Engineer: This site on a Bacillaceae shikimate kinase mixes hydrophobic patches with both kinds of charge, so a binder has to cover greasy surface without stranding polar groups.

The target sequence is: MQIIYLIGFMGSGKTTVGRALSEAMQEQAVDIDVEIESRLGKKIVDIFQDEGECGFRIHETATLRSLQHIPIISTGGGIVERQENITYMKETGVIVYLKASYELIAKRLSGDSSRPLWQGNQEKRALYQRRITMYAACADVTVDCNKLTLEEQVDFILSQVKV

The starting minibinder, of 93 residues, is: SKAREKGEAFIEKLEALADKYKDVAGANMVMDVLFERAMDAVERYEDRADRIENGADPKKLPSEEEFDEKYKDIYDYAKKYLEKLEKEKEAAQ

This is the structural model for those sequences.
């Protein structure tokens, strides 16, 4: 069975979909951030403080490569920042992009349209815009999280990947 | 739902903290990491609530207290490191 890599912006549902896939397929799923912390014995914030983003990305790549026996991997939103991660995921599995609009993600964060803190944040919007281009460019399967329920997303993914 | 309301309050609190320290060198990088971690934790808590609504036994899932503790841990780490960064900036001037 190929590895299923879930990619997408923060708040797109990578953890929830990963768990739902794990249950549907009766296969193990892991969250890469949890595995990074376990592998290093450090909180991610401490890694960033001690080694910066570049150091974190090196550990992220090393951890990604250490998970070759795990059939479902929920990745961090920044997994696409290093081309070698993209190349590795394409060589070892299927990249599934959980596509969620910025508005859907902001709603999940704020819950109330009268609190537009996320929606008015140009830095977060710029990050989002850059990231969705990267996700779209490398994805083998794209899931419309705005249109599909969780169950429908799982069914769609299973229909698109070879078991 | 209770999980959704707690998650929203937690993210709002983190955003207020980030805004307070937005001009401190290095703060944006720390907060980007923490927002990704925070959103993943919020998602897991909402997923727990969904599983219970669909018949899962709460005793076989992480407790609400574990999530409350995770939110507190993320916030406390953020505050501690942002205050440290601010003091280091002041000491360098």
């Amino acid at each position: 069975m190929q590895i299923i890599y879930l990619i997408g912006f923060m708040g797109s549902g990578k953890t929830t979909v990963g768990r739902a896939l794990s249950e549907a397929m009766q296969e193990q799923a892991v969250d890469i951030d949890v595995e990074i912390e376990s592998r290093l014995g450090k909180k991610i914030v401490d890694i960033f403080q001690d080694e910066g983003e570049c150091g974190f990305r090196i550990h992220e790549t090393a951890t990604l490569r250490s998970l070759q026996h795990i059939p479902i991997i929920s990745t961090g939103g920044g997994i696409v920042e290093r081309q070698e991660n993209i190349t590795y995921m394409k060589e070892t599995g299927v990249i599934v992009y959980l596509k969620a609009s910025y508005e859907l993600i902001a709603k999940r964060l704020s819950g109330d349209s009268s609190r537009p803190l996320w929606q008015g944040n140009q830095e977060k919007r710029a990050l989002y815009q850059r990231r969705i281009t990267m996700y779209a460019a490398c994805a083998d399967v794209t899931v419309d999280c705005n249109k599909l329920t969780l169950e429908e997303q799982v069914d769609f993914i299973l229909s698109q990947v070879k078991v | 739902s209770k999980a959704r309301e707690k998650g929203e309050a937690f993210i709002e609190k983190l955003e207020a903290l980030a805004d307070k320290y937005k001009d401190v060198a290095g703060a944006n990088m720390v907060m980007d990491v923490l927002f990704e971690r925070a959103m993943d934790a919020v998602e897991r808590y909402e997923d727990r609530a969904d599983r219970i609504e669909n018949g899962a036994d709460p005793k076989k899932l992480p407790s609400e207290e574990e999530f409350d503790e995770k939110y507190k841990d993320i916030y406390d780490y953020a505050k501690k490191y942002l205050e440290k960064l601010e003091k280091e900036k002041e000491a360098a001037q």

Analyst: Every structure and binding effect here is computed, and none is measured.

Engineer: Each step modifies the running best, initially the starting design. Would R51Y make the binder lose grip?

Analyst: Yes, its predicted grip loosens. R51, on helix 2, forms a salt bridge with target E23 but sits near the like-charged target R19. The variant has no reliable pose, so blaming the missing bridge is only an inference.

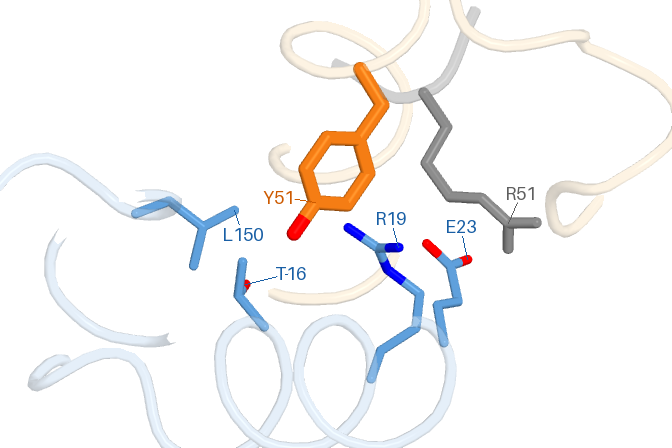
R51Y, overlaid on the earlier pose, has its old side chain in gray and its new one in orange, with target T16, R19, E23 and L150 in blue. Throughout, dashed lines are the polar contacts of just the one model drawn; the text counts only contacts that most of the models share.

Engineer: What does D47N do to complex formation?

Analyst: It is predicted to be disfavoured. D47, on helix 2, lies against target R19 in a salt bridge. Asparagine keeps the size without the charge, suggesting that the charge matters, though the variant's placement is uncertain.

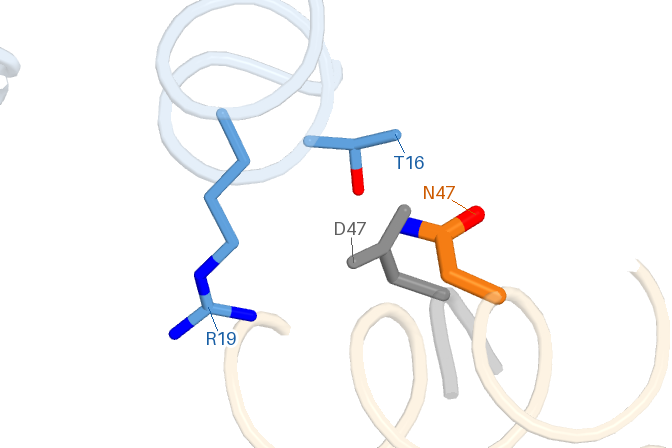
D47N is shown with target T16 and R19.

Engineer: Do R37A and Y77K together compromise recognition?

Analyst: Yes, predicted recognition suffers. R37 on helix 2 pairs with target E37, and Y77 on helix 3 rests on target K43 and V45. Alanine cannot form that pair, and lysine may repel target K43, but no dependable pose emerges and neither change can be singled out.

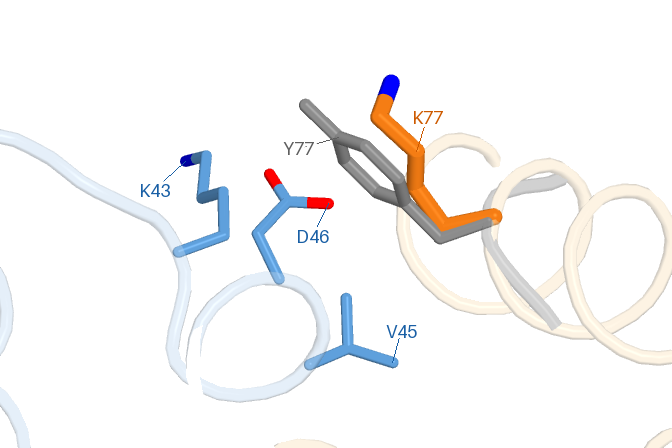
Y77K is overlaid on the earlier pose beside target K43, V45 and D46.

Engineer: In what direction, if any, would E15K with Y81M move binding?

Analyst: Downward, in the prediction. E15 on helix 1 touches target L117 and hydrogen-bonds to target W118, while Y81 on helix 3 meets target V45 and Q49. Disturbing either patch could be responsible, and the variant cannot be placed with confidence.

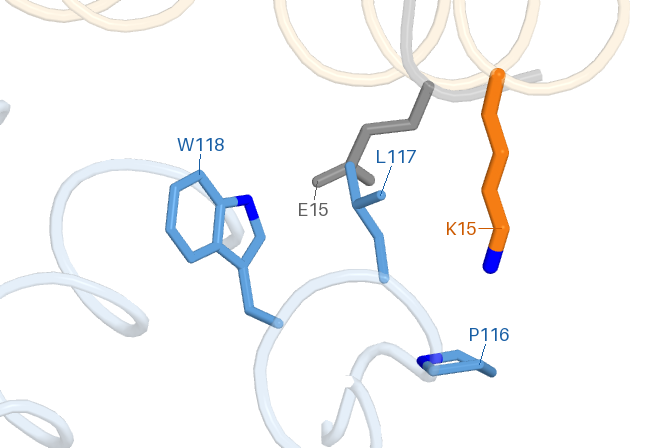
E15K is shown with target P116, L117 and W118.

Engineer: Does Y81V reduce the binder's hold?

Analyst: No, the predicted hold is about the same. Valine keeps the contact with target V45 and gives up target Q49, so the ring seems dispensable. The starting design remains the running best.

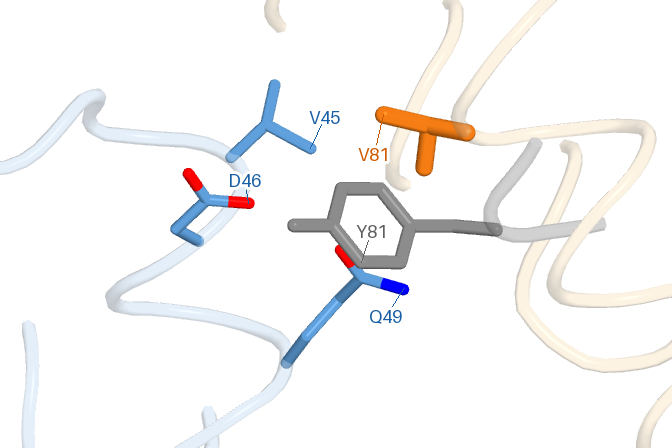
Y81V is shown with target V45, D46 and Q49.

Engineer: With M39I and Y77F, is binding tightened or loosened?

Analyst: Tightened, as modelled, and both carry forward. On helix 2, M39 touches target L109, whereas isoleucine also reaches target M10 and W118. F77, lacking the hydroxyl, leaves target K43 and lies against target V45, F48 and Q49. Better hydrophobic packing is plausible at both positions, but the credit cannot be divided.

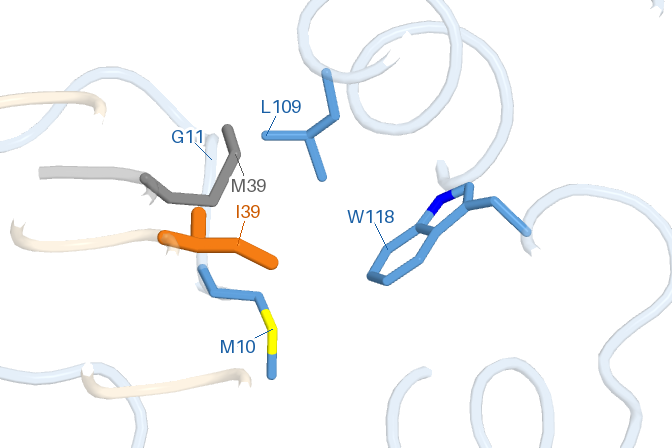
M39I is shown with target M10, G11, L109 and W118.

Engineer: Would a D47T variant lose grip?

Analyst: Yes, its grip is expected to loosen. Threonine still touches target R19 but loses the salt bridge and the contact with target T15. Both neutral replacements fare worse, which points to a need for negative charge here.

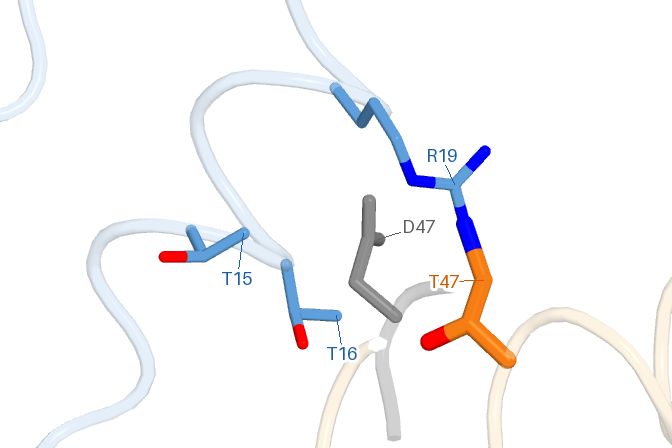
D47T is shown with target T15, T16 and R19.

Engineer: How does V30E affect complex formation?

Analyst: It is predicted to be strongly favoured, and E30 joins the running best. V30, on helix 2, has no steady partner. The longer glutamate reaches target G52 and E53 and hydrogen-bonds to the latter's backbone, while binder V33 gains contact with target F56. That added reach may explain the gain, since a backbone can donate a bond even at an acidic residue.

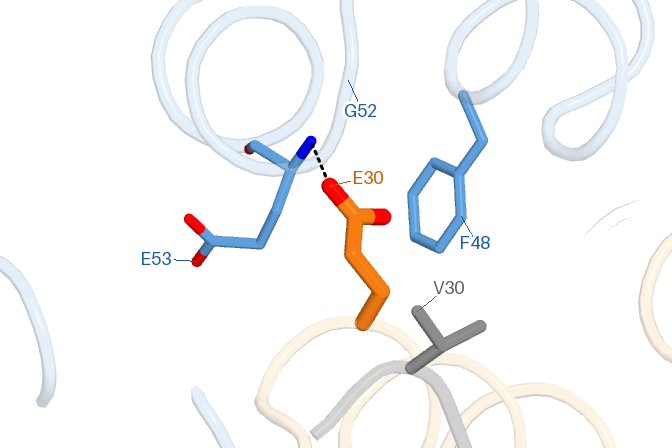
V30E is shown with target F48, G52 and E53.

Engineer: Does D32E compromise recognition?

Analyst: No, predicted recognition is essentially unaffected, and D32 stays. Either acid at this helix 2 position rests on target L127, so the extra methylene brings no evident benefit.

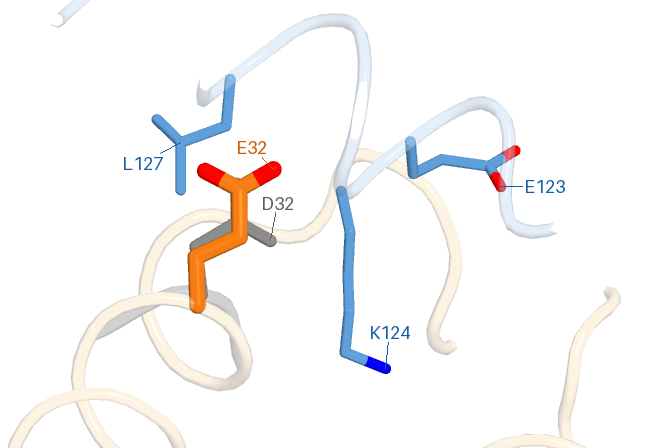
D32E is shown with target E123, K124 and L127.

Engineer: Which way would R51Q move binding?

Analyst: Upward, by prediction, so Q51 is kept. Both residues lie against target R19. Glutamine plausibly preserves that contact without a positive charge, but tyrosine is neutral too and fares worse in the starting design, so shape probably also counts. Elsewhere, binder N28 gains a hydrogen bond to target E123, while binder E30 loses its backbone bond and sits near target E53's like charge.

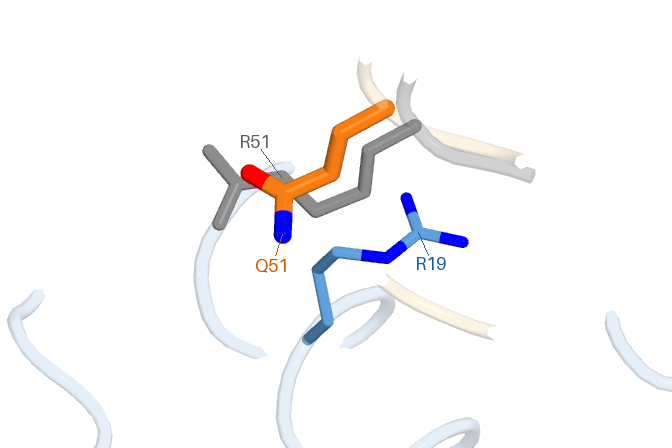
R51Q is shown with target R19.

Engineer: Do D32E and K70W together reduce the hold?

Analyst: Yes, the predicted hold falls sharply, and the pose shifts. K70 on helix 3 forms a salt bridge with target E37, whereas tryptophan finds no lasting contact. Position 32 trades a bridge to target K124 for one to target R131. The earlier neutral result for D32E casts suspicion on K70W, although that comparison predates Q51.

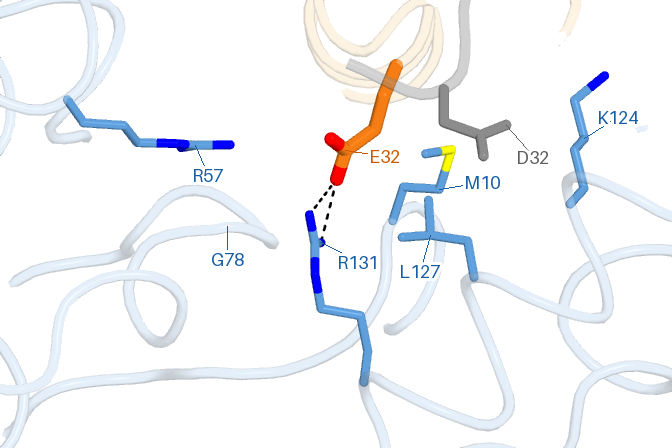
D32E is shown with target M10, R57, G78, K124, L127 and R131.

Engineer: Does F77N tighten or loosen binding?

Analyst: It loosens predicted binding greatly. Phenylalanine spans target V45, F48 and Q49, while the small, polar asparagine retains only V45. Tyrosine also serves here in the starting design, so this patch appears to suit a broad aromatic face.

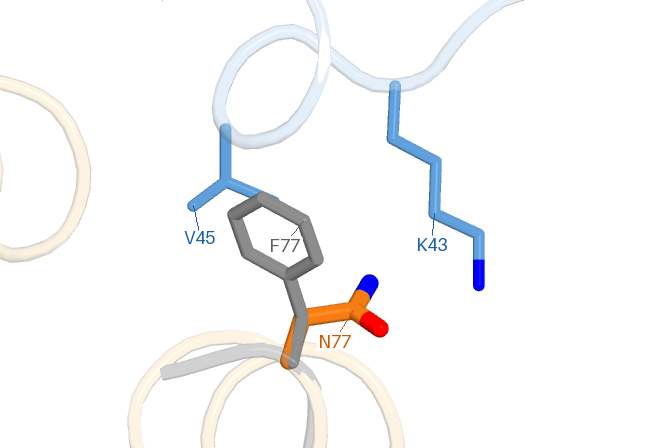
F77N is shown with target K43 and V45, with the old binder overlaid on the new pose.

Engineer: If N28F were made, would the binder lose grip?

Analyst: Yes, its computed grip loosens greatly. N28, on helix 2, touches and hydrogen-bonds to target E123. Phenylalanine keeps only the touch, probably leaving a carboxylate against a nonpolar ring. Other steps lose this bond without harm, so the ring itself may account for much of the cost.

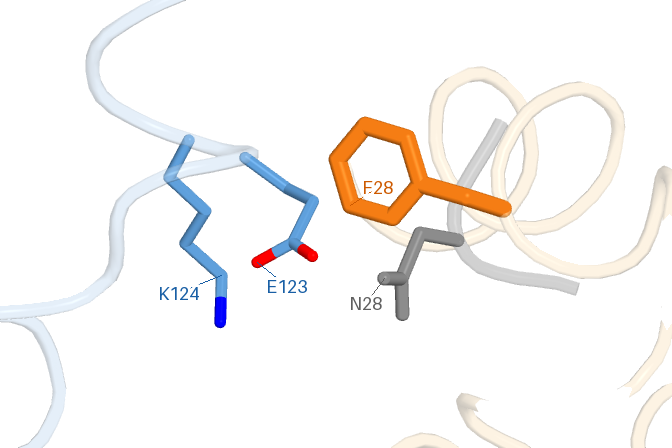
N28F is shown with target E123 and K124.

Engineer: What is the outcome of I74T for complex formation?

Analyst: It is predicted to be strongly disfavoured. Both residues at this helix 3 position only graze target V45, so their direct contacts do not explain it. Isoleucine might support the binder's own helix packing, but that is conjecture.

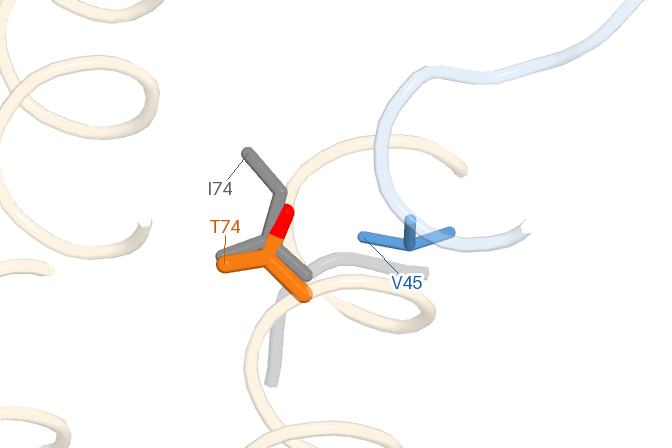
I74T is shown with target V45.

Engineer: Is recognition compromised by E15D with I39E?

Analyst: Yes, predicted recognition declines. The shorter D15 keeps target L117 but loses the hydrogen bond to target W118. E39 also loses target W118, gains target G11, and puts a charge against the hydrophobic target M10 and L109. Either change could be responsible.

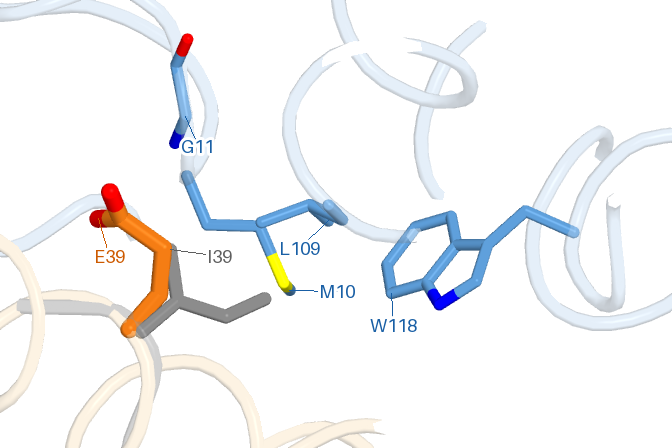
I39E is shown with target M10, G11, L109 and W118.

Engineer: Where would E8L with R37T move binding?

Analyst: Predicted binding stays roughly put, and neither is kept. On helix 1, leucine settles against target L109, which E8 only brushes. T37 keeps target I44 but gives up arginine's contact with target F56 and its bridge to target D33, while removing a positive charge near target R57. Gains and losses may cancel.

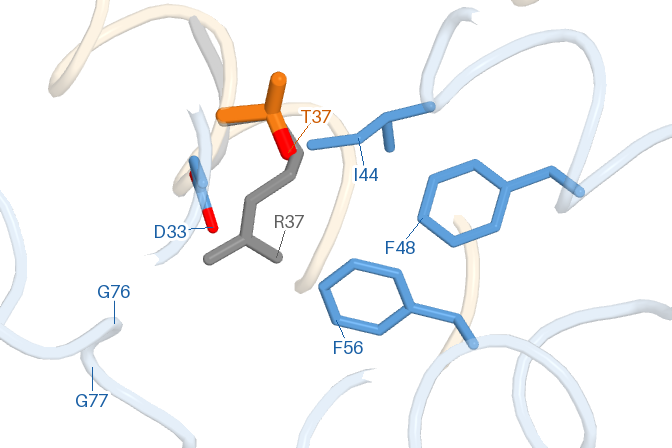
R37T is shown with target D33, I44, F48, F56, G76 and G77.

Engineer: Does L34Y weaken the hold?

Analyst: Yes, the modelled hold is much weaker. L34, on helix 2, sits against target F48, whereas tyrosine meets target V45 instead, and binder E36 loses its salt bridge to target R57. The bulkier ring may disturb how the helix sits.

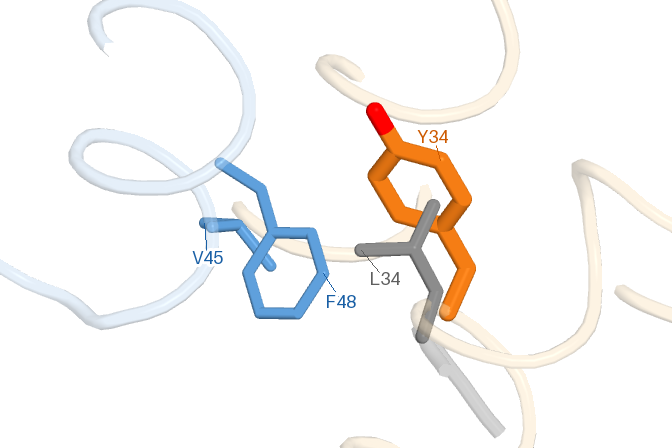
L34Y is shown with target V45 and F48.

Engineer: Which design is best overall?

Analyst: The one carrying V30E, M39I, R51Q and Y77F. It is predicted to bind far better than the start, with a confidently modelled interface.

Its sequence is: SKAREKGEAFIEKLEALADKYKDVAGANMEMDVLFERAIDAVERYEDRADQIENGADPKKLPSEEEFDEKYKDIYDFAKKYLEKLEKEKEAAQ

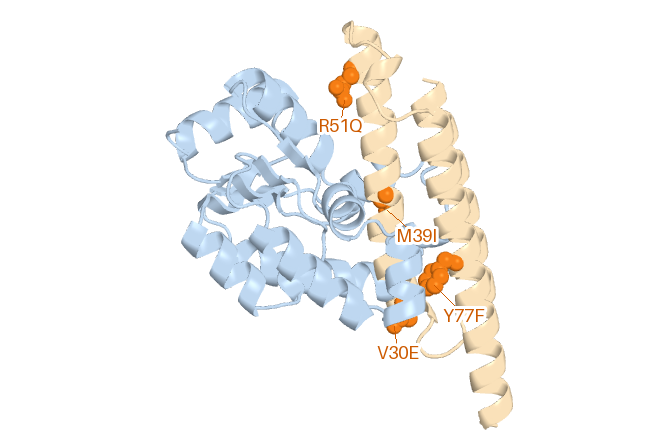
The final complex has the target in pale blue and the binder in pale orange, with side chains that differ from the start as orange spheres.

Engineer: What does this target want from a binder?

Analyst: The predictions favour hydrophobic side chains on two patches: isoleucine at 39 against target M10, L109 and W118, and leucine at 34 with phenylalanine at 77 around target F48. The evidence for position 39 comes only from paired changes.

Around those patches, they favour an acid at 47 and glutamine at 51 beside target R19, a small hydrogen-bond donor at 28 for target E123, glutamate at 30 near target E53, and probably lysine at 70 for target E37. Binder E36 pairs with target R57 and R131, and binder E43 bonds to the backbone of target K14, T15 and T16, although no step tests either.

The predictions argue against neutralising position 47, putting aromatic rings at 28, 34 or 51, and placing small polar residues at 74 or 77.